Designing a minibinder for Aspergillus 4a-hydroxytetrahydrobiopterin dehydratase

What are we trying to bind? The target is 4a-hydroxytetrahydrobiopterin dehydratase from Aspergillus, an enzyme that helps recycle the tetrahydrobiopterin cofactor; the chain shown may be only one domain of it.

Target sequence: MASTNAAQWSEGTDHAEADPLLNTLLQQGWQLNDDANAIRKYFRFNTYTKVMDYANCIAIKSKRANHHSELTLKARSVTVLWTTHVPKGLSMKDLRMAEFCEMAAKEMVLAVEGGQEEECGPCGG

The binder is a minibinder of 63 residues, and its two helices supply nearly all of the interface.

Starting design: GEHNYRRFRVRFGETADPEIEAFVKRILSRASRAGLSDEQRRRLLRFLQRFVDSPDVEISLVN

The predicted pose of the binder on its target:
């Protein structure tokens, strides 16, 4: 038996479409919760301005998509959780919003960071 | 109205969503100070165009 992702899909979810996308998201660091009906990821940003820009980006997209996440904001992080309440489970909307969250972090927030803040020790210049 | 952020130009139509307008202005202001490469600018442009997805907001690269 091939292991499915053990996700508790929202009723009506096309598993053939959803499974590859979920697998990609898991490889990108997203994790299913214990009930396997939500997917979440912790994003770290080096300033609160980036945290708030990211959160605002997600909030605006959520409003336009009429699908909302749980967001936990701290000084240097955003934790994003997607789930569907009706029908209860993990849905294609959840996966597509998680994909958008990846693009926003990668293409918008980290791109405007202005270069490398990787661990290079005392490389102030 | 039309706004310039170094290598970015953006035009907001009269019916543009004010929330989108404020957000785009904020991001482009930051991007103008970030020292982005040409590739980073193209990627940000494509992301913002997809994010706004509206004829009321036109974002382009200049120079």
């Amino acid at each position: 038996m091939a292991s499915t992702n053990a996700a508790q899909w929202s009723e009506g979810t096309d598993h053939a479409e959803a499974d590859p996308l979920l697998n990609t998201l898991l490889q990108q660091g997203w994790q299913l919760n214990d009930d396997a009906n939500a997917i979440r990821k912790y994003f770290r940003f080096n300033t609160y301005t980036k945290v708030m820009d990211y959160a605002n980006c997600i909030a605006i997209k959520s409003k336009r998509a009429n699908h909302h996440s749980e967001l936990t904001l701290k000084a240097r992080s955003v934790t994003v959780l997607w789930t569907t309440h009706v029908p209860k489970g993990l849905s294609m909307k959840d996966l597509r919003m998680a994909e958008f969250c990846e693009m926003a972090a990668k293409e918008m927030v980290l791109a405007v960071e202005g270069g490398q803040e990787e661990e290079c020790g005392p490389c102030g210049g | 109205g039309e706004h310039n952020y170094r290598r970015f130009r953006v035009r907001f139509g009269e019916t543009a969503d004010p929330e989108i307008e404020a957000f785009v202005k904020r991001i482009l202001s930051r991007a103008s100070r970030a020292g982005l490469s040409d590739e980073q600018r193209r990627r940000l442009l494509r992301f913002l165009q997809r994010f706004v997805d509206s004829p009321d907001v036109e974002i382009s690269l200049v120079n």

Where does it sit? The site is mostly helical. The target's C57, I60, F100, M103 and M108 form a greasy patch, with charged neighbors around it: D53, K61, R64 and E107. A loop at V112 to G114 lies at one edge. In the starting model, the binder's F23, F47 and F51 cover the greasy patch, R26 and R30 pair with the target's D53, and R43 pairs with E107. Both the structures and the verdicts here are computed, not measured: a design is called better or poorer from how its interface scores in a predicted structure. Each step swaps residues in the best design so far, which we call the template.

First question: what if F51, on helix 2, becomes leucine, F51L?
Prediction: F51L is a poorer predicted binder, and the template stays. F51 lies against the target's C57, I60 and F100, and its backbone hydrogen-bonds to R64. L51 still reaches those three and adds K61, but the backbone bond goes, as does a salt bridge from the binder's E19 to K63. A likely reason is that leucine is smaller and lacks the aromatic ring.

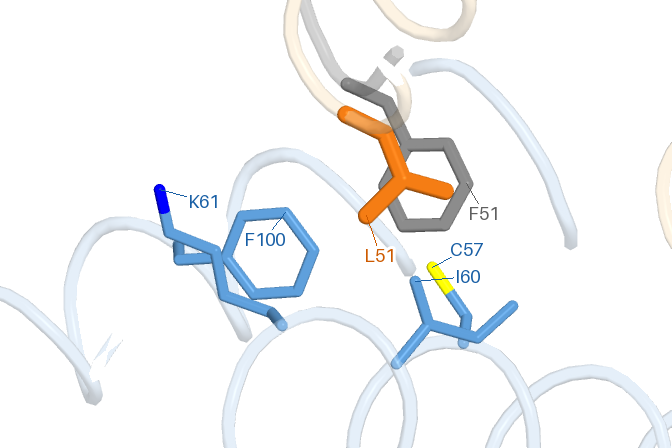
Close-up of F51L, with the old side chain in gray, the new one in orange and the target's C57, I60, K61 and F100 in blue. Only one of the repeated predictions is pictured each time, with dashes for its possible hydrogen bonds; the text counts only contacts that most of the models share.

Can more aromatic surface help? This step makes three swaps: I27Y on helix 1, L36F in the loop between the helices, and Q40F on helix 2.
Prediction: the trio is disfavored by the calculation, so the template is unchanged. Y27 keeps I27's contacts with the target's D53 and M108. F36 trades A111 for G114 and G115, while F40 gains L110 and A111. Meanwhile the binder's L44 loses M108, and backbone bonds from F51 and V52 to R64 disappear. The added bulk may disturb the fit, but the three swaps can't be told apart here.

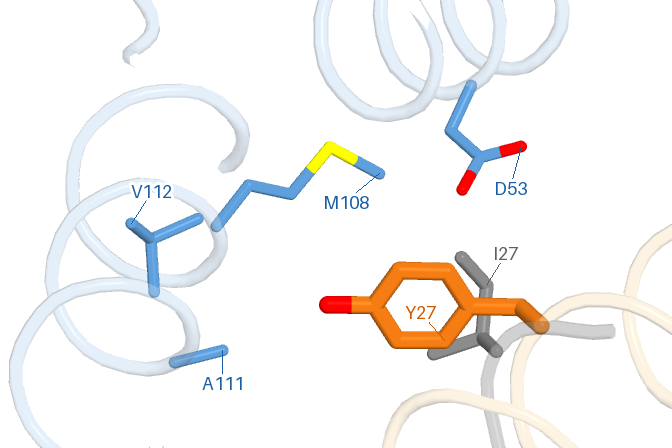
Close-up of I27Y, with the target's D53, M108, A111 and V112.

What about a smaller, more polar residue at the edge, I20T on helix 1?
Prediction: no real change, and the template is kept. I20 only grazes the target's I60 and R64. T20 makes a hydrogen bond to R64, and R50 gains a backbone bond to K61, but L44 loses M108. Perhaps these small gains and losses offset one another.

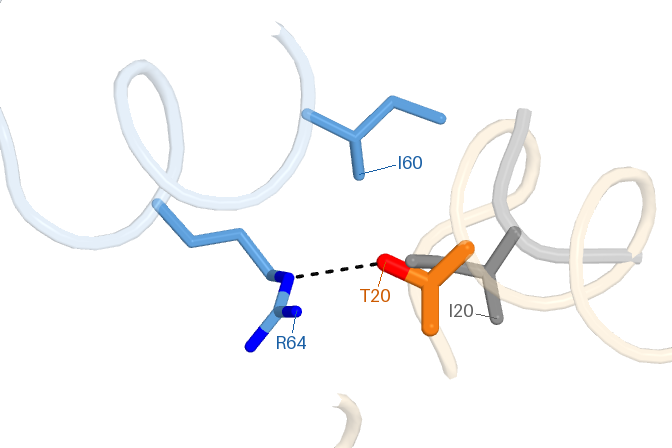
Close-up of I20T, with the target's I60 and R64.

Do swaps far from the target matter? Try E2I on strand 1, S60E on strand 3 and V62I near the end of the chain.
Prediction: the calculation rates the result level with the template, which carries on. None of the three positions has a lasting contact with the target before or after. Elsewhere I20 now touches R64 and F51 loses its backbone bond there. With no direct role at the interface, little effect is what one would expect.

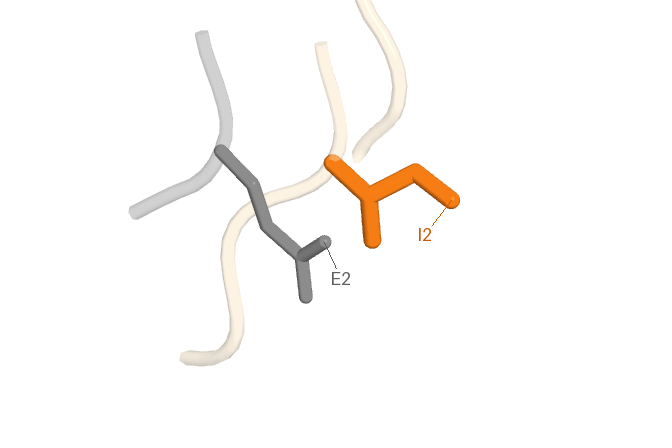
Close-up of E2I, where no target residue is close enough to be drawn.

Must R50, on helix 2, carry a charge? The swap is R50L.
Prediction: about as good as before, so the template does not move. Both R50 and L50 rest on the target's M103, and the L50 backbone also bonds to K61. F51's backbone bond to R64 is lost. Since M103 is nonpolar, leucine plausibly serves there as well as arginine's long chain.

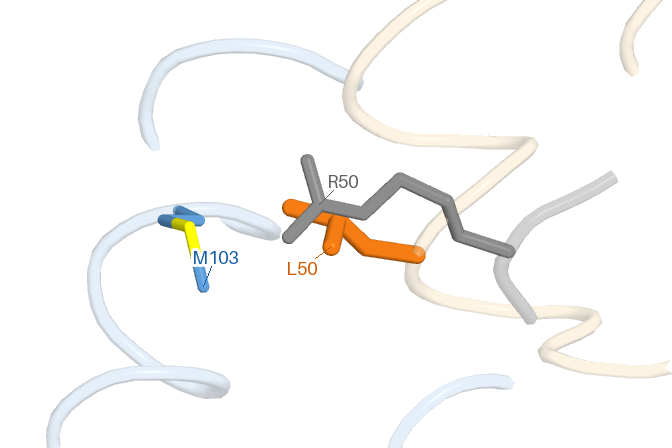
Close-up of R50L, with the target's M103.

Is there room for a big ring near the end of helix 1? The swap is A34F.
Prediction: neither favored nor disfavored, and the template stands. A34 makes only light contact with the target's V112 and G114, whereas F34 covers G115, Q116 and E117, and the binder's R33 gains a salt bridge with E117. F51's backbone bond to R64 is lost. The contacts don't explain why so much new surface brings no predicted gain.

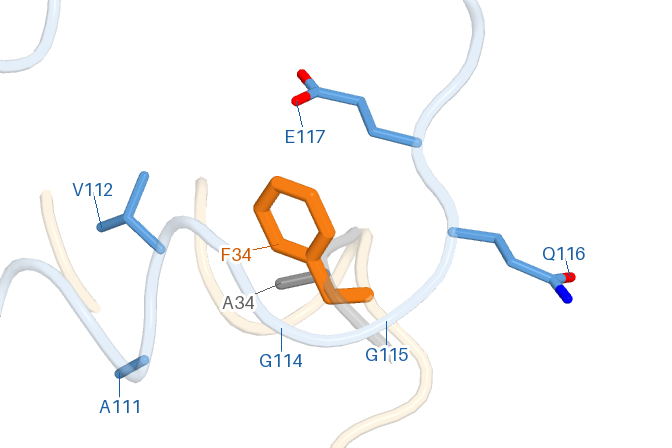
Close-up of A34F, with the target's A111, V112, G114, G115, Q116 and E117.

Now take one earlier swap by itself: what does L36F do in the loop between the helices?
Prediction: alone, L36F is a poorer predicted binder, and the template remains. L36 touches the target's A111; F36 touches L110, A111 and G114. The contact list grows while the verdict falls, and the contacts don't say why. It does show that this swap could account for some of the earlier trio's loss.

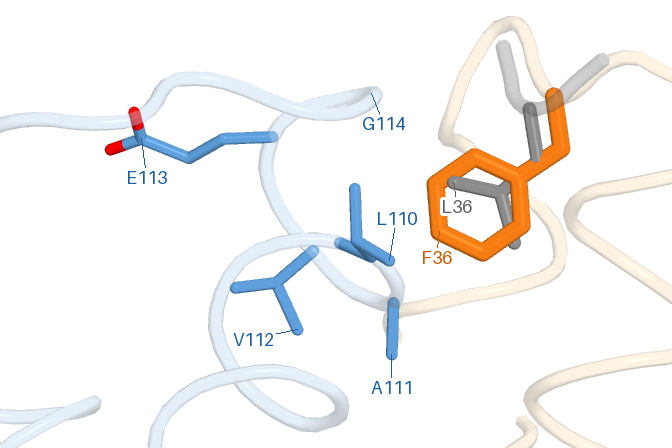
Close-up of L36F, with the target's L110, A111, V112, E113 and G114.

How much polarity can the helices take? This step combines I27T on helix 1 with R43M and F51N on helix 2.
Prediction: far poorer, and the template is retained. The model no longer settles on a dependable placement, so the new side chains have no contacts worth reading. What is at stake is I27 against the target's D53 and M108, R43's salt bridge with E107, and F51 on C57, I60 and F100. Putting polar asparagine where a ring met a greasy patch is a plausible cause, though not an isolated one.

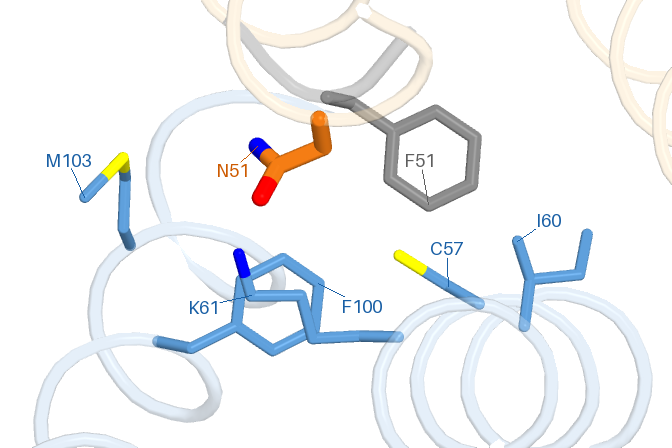
Close-up of F51N, with the target's C57, I60, K61, F100 and M103.

Would milder replacements survive? F23M on helix 1 joins R43K and F51I on helix 2.
Prediction: strongly disfavored by the calculation; we go on with the same template. Again no reliable placement emerges. Lysine keeps the positive charge at 43, but two aromatic rings vanish together: F23, which lay on the target's N56, C57, I60 and M108, and F51. Losing both rings may be the trouble, yet the step cannot say which swap matters most.

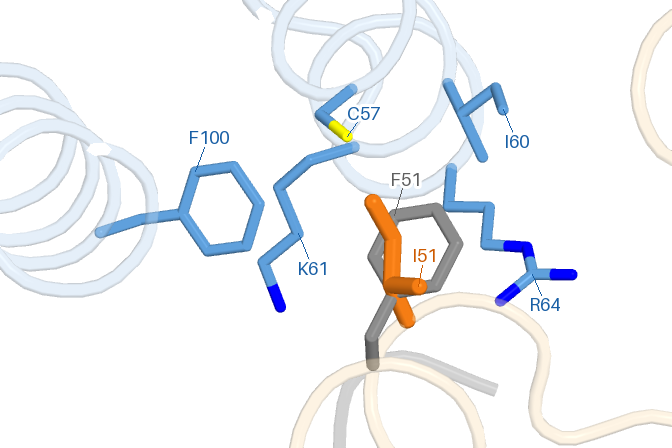
Close-up of F51I, with the target's C57, I60, K61, R64 and F100.

What if the charges are rearranged? The swaps are I20W and R30Y on helix 1, and L44D on helix 2.
Prediction: a much poorer predicted binder, leaving the template alone. The binding position is lost from the model. R30 had paired with the target's D53 and lain against T49 and V112; tyrosine carries no charge to pair with. L44 had met M108, a nonpolar residue that gives aspartate's charge no partner. Either could contribute, and so could the tryptophan.

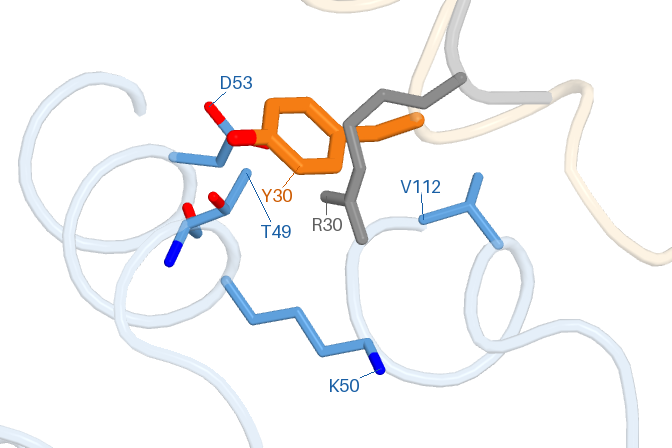
Close-up of R30Y, with the variant laid onto the earlier design's pose and the target's T49, K50, D53 and V112.

Can R26L, on helix 1, go together with R43N and F47N on helix 2?
Prediction: no, the combination falls far below the template, which stays. The model finds no trustworthy arrangement. Two charged partners go, R26 for the target's D53 and R43 for E107, and F47 gives up a broad nonpolar surface over C57, F100, M103, A104, E107 and M108. Lost charge pairing is a reasonable inference, but the share of each swap is unknown.

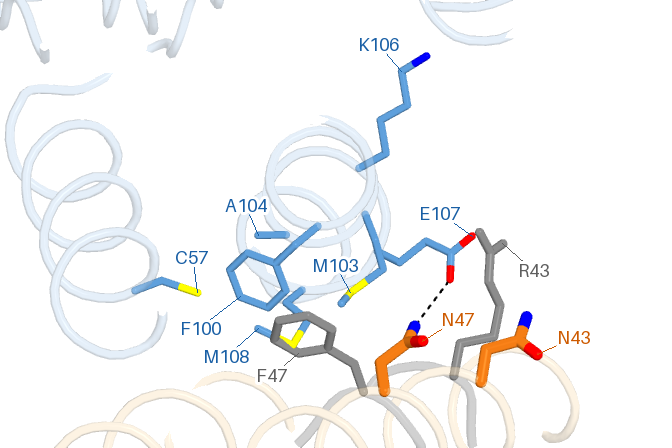
Close-up of F47N and R43N, with the target's C57, F100, M103, A104, K106, E107 and M108.

And if the changes are small and conservative in charge? I20T and R30K on helix 1 come with F47A on helix 2.
Prediction: this trio is a better predicted binder and becomes the new template. K30 keeps the salt bridge with the target's D53 and the contact with V112. A47 keeps only M103 and M108 of F47's wide contact. The binder shifts: F23 gains D53 but loses N56, L48 gains M108, R50's backbone reaches K61, and E19 loses K63. Alanine may allow a closer fit by being small. I20T made no difference alone, but credit among the three remains undivided.

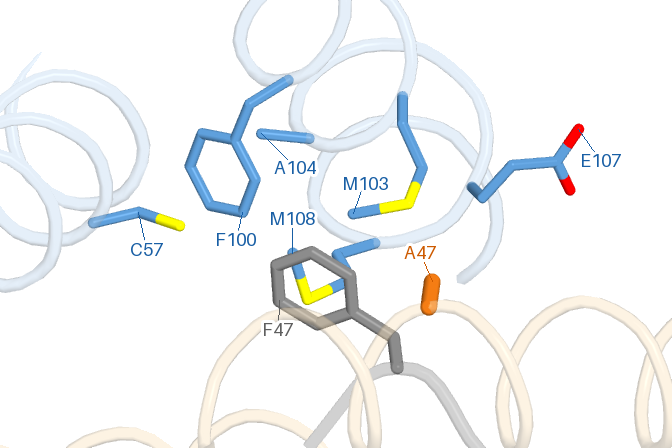
Close-up of F47A, with the target's C57, F100, M103, A104, E107 and M108.

On this new template, what does a negative charge do at 51? The swap is F51D.
Prediction: a single swap, and a far poorer predicted binder; the template holds. F51 now lies on the target's C57, I60, F100 and M108. With D51, no dependable placement is left. The inference is simple: a charged side chain suits a greasy patch badly.

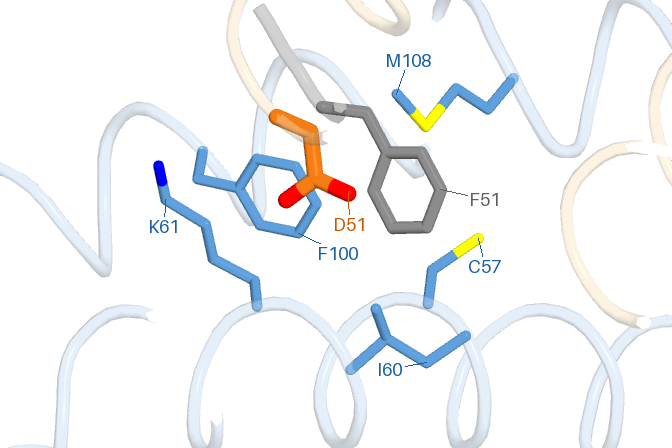
Close-up of F51D, with the target's C57, I60, K61, F100 and M108.

What happens when F23E and A31I on helix 1 are joined by F51L on helix 2?
Prediction: heavily disfavored, with the template untouched. The placement dissolves once more. F23 had covered the target's D53, C57 and I60, and A31 had touched V112. A glutamate at 23 would bring negative charge toward D53, which is also negative, and that may hurt; F51L was already poorer by itself on the earlier template.

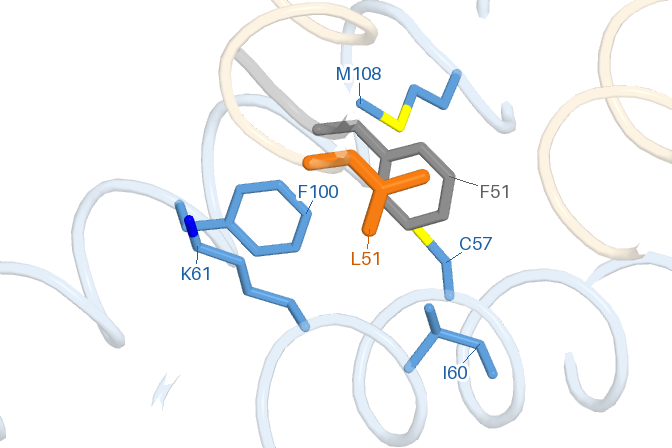
Close-up of F51L in this combination, with the target's C57, I60, K61, F100 and M108.

Does the binder's own D53, in the loop after helix 2, need its charge? The swap is D53Q.
Prediction: the verdict is level, so nothing is carried forward. The binder's D53 only skims the target's K61 and R64, and Q53 skims K61 alone. R50's backbone bond to K61 also goes. So light a contact probably has little to lose.

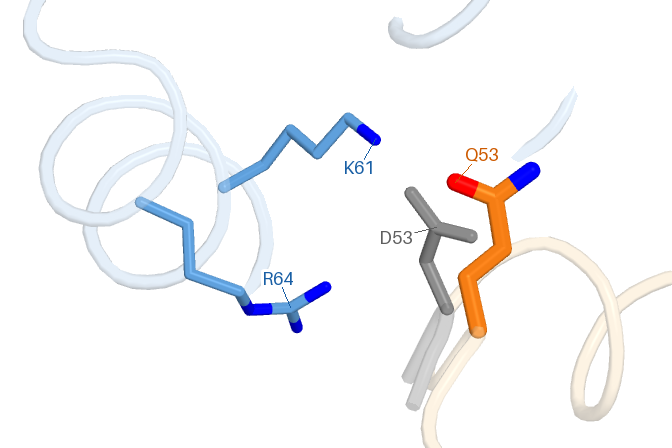
Close-up of the binder's D53Q, with the target's K61 and R64.

Can the interface turn greasier all at once? E19F and R26M on helix 1 meet F51V on helix 2.
Prediction: much poorer, and the template survives. This time the binder keeps a clear position. F19 touches the target's N56 and I60, and V51 keeps all four of F51's partners. M26 still touches D53 but can't form R26's salt bridge, which may be part of the cost. The swaps aren't separated, and counting contacts alone would miss the drop.

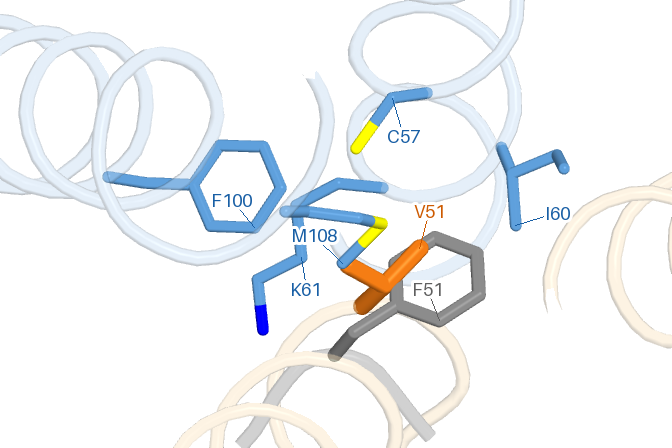
Close-up of F51V, with the target's C57, I60, K61, F100 and M108.

So is E19F itself harmful on helix 1?
Prediction: by itself it makes no clear difference, and the template stays put. E19 and F19 both rest on the target's I60. The phenylalanine is therefore unlikely to explain the previous drop on its own. Exchanging a charge for a ring against a nonpolar residue seems tolerable here.

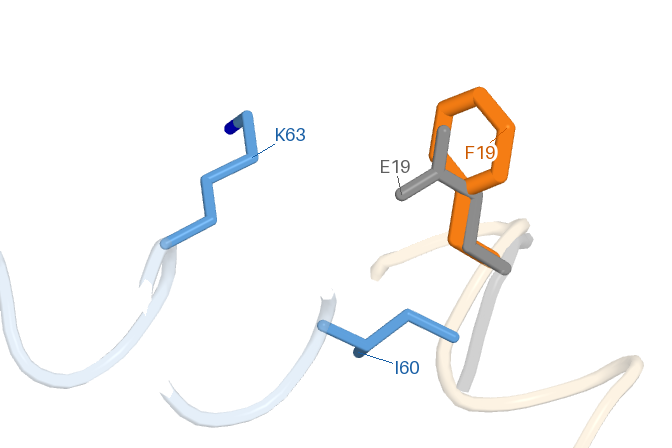
Close-up of E19F, with the target's I60 and K63.

What if the same position takes a smaller nonpolar residue, E19L?
Prediction: E19L is favored by the calculation and becomes the template. L19 rests on the target's I60, just as E19 and F19 did. Elsewhere F23 regains N56 and M108, while L48 loses M108 and R43 comes near the like-charged K106. Leucine suits nonpolar I60, but so should phenylalanine, so the contacts don't fully explain the difference.

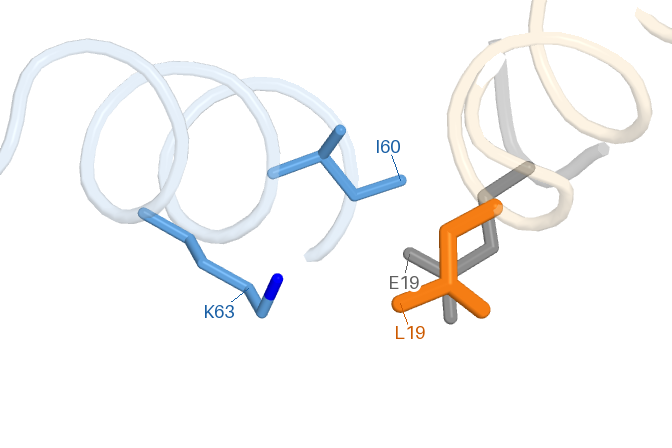
Close-up of E19L, with the target's I60 and K63.

Where does that leave us? The best design carries E19L, I20T, R30K and F47A, and is a better predicted binder than the starting design.

Final design: GEHNYRRFRVRFGETADPLTEAFVKRILSKASRAGLSDEQRRRLLRALQRFVDSPDVEISLVN

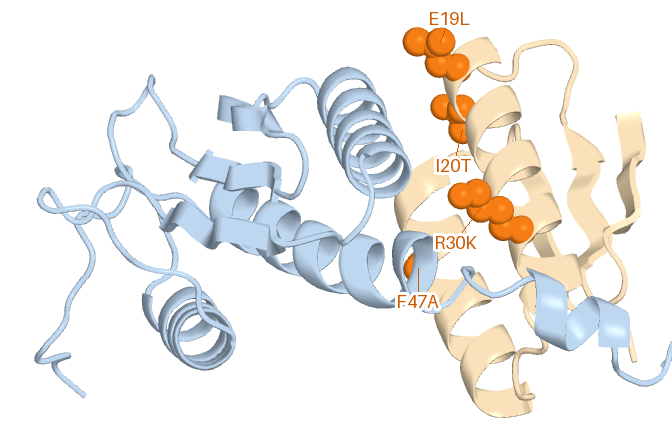
The whole final complex, with the target in pale blue, the binder in pale orange and the side chains that differ from the start as orange spheres.

What, then, does this target want from a binder? The predictions favor an aromatic ring at 51, over the target's C57, I60, F100 and M108. Leucine and aspartate each do worse there alone, and asparagine, isoleucine and valine appear only in failing combinations. F23 covers the same patch and D53; its replacements fail too, but always alongside a change at 51.

Around that patch, the predictions favor positive charge facing the target's acids: R26 and K30 toward D53, and R43 toward E107. Lysine at 30 is accepted within a favored trio. The evidence at 26 and 43 is weaker, because every replacement there came with others, and lysine at 43 also sat in a failing set.

Against I60, leucine at 19 is preferred to glutamate, while phenylalanine is neutral. Position 47 accepts a small alanine near M103 and M108 in a favored trio; asparagine there appears only in a failing one. L36 is best left alone, since phenylalanine is poorer despite touching more. Threonine at 20, leucine at 50, phenylalanine at 34 and glutamine at the binder's 53 change little when tried singly.

What to avoid, then, is a charge at 51 and several swaps at once among the main contact residues. And a longer list of contacts should not be taken as a promise of better predicted binding.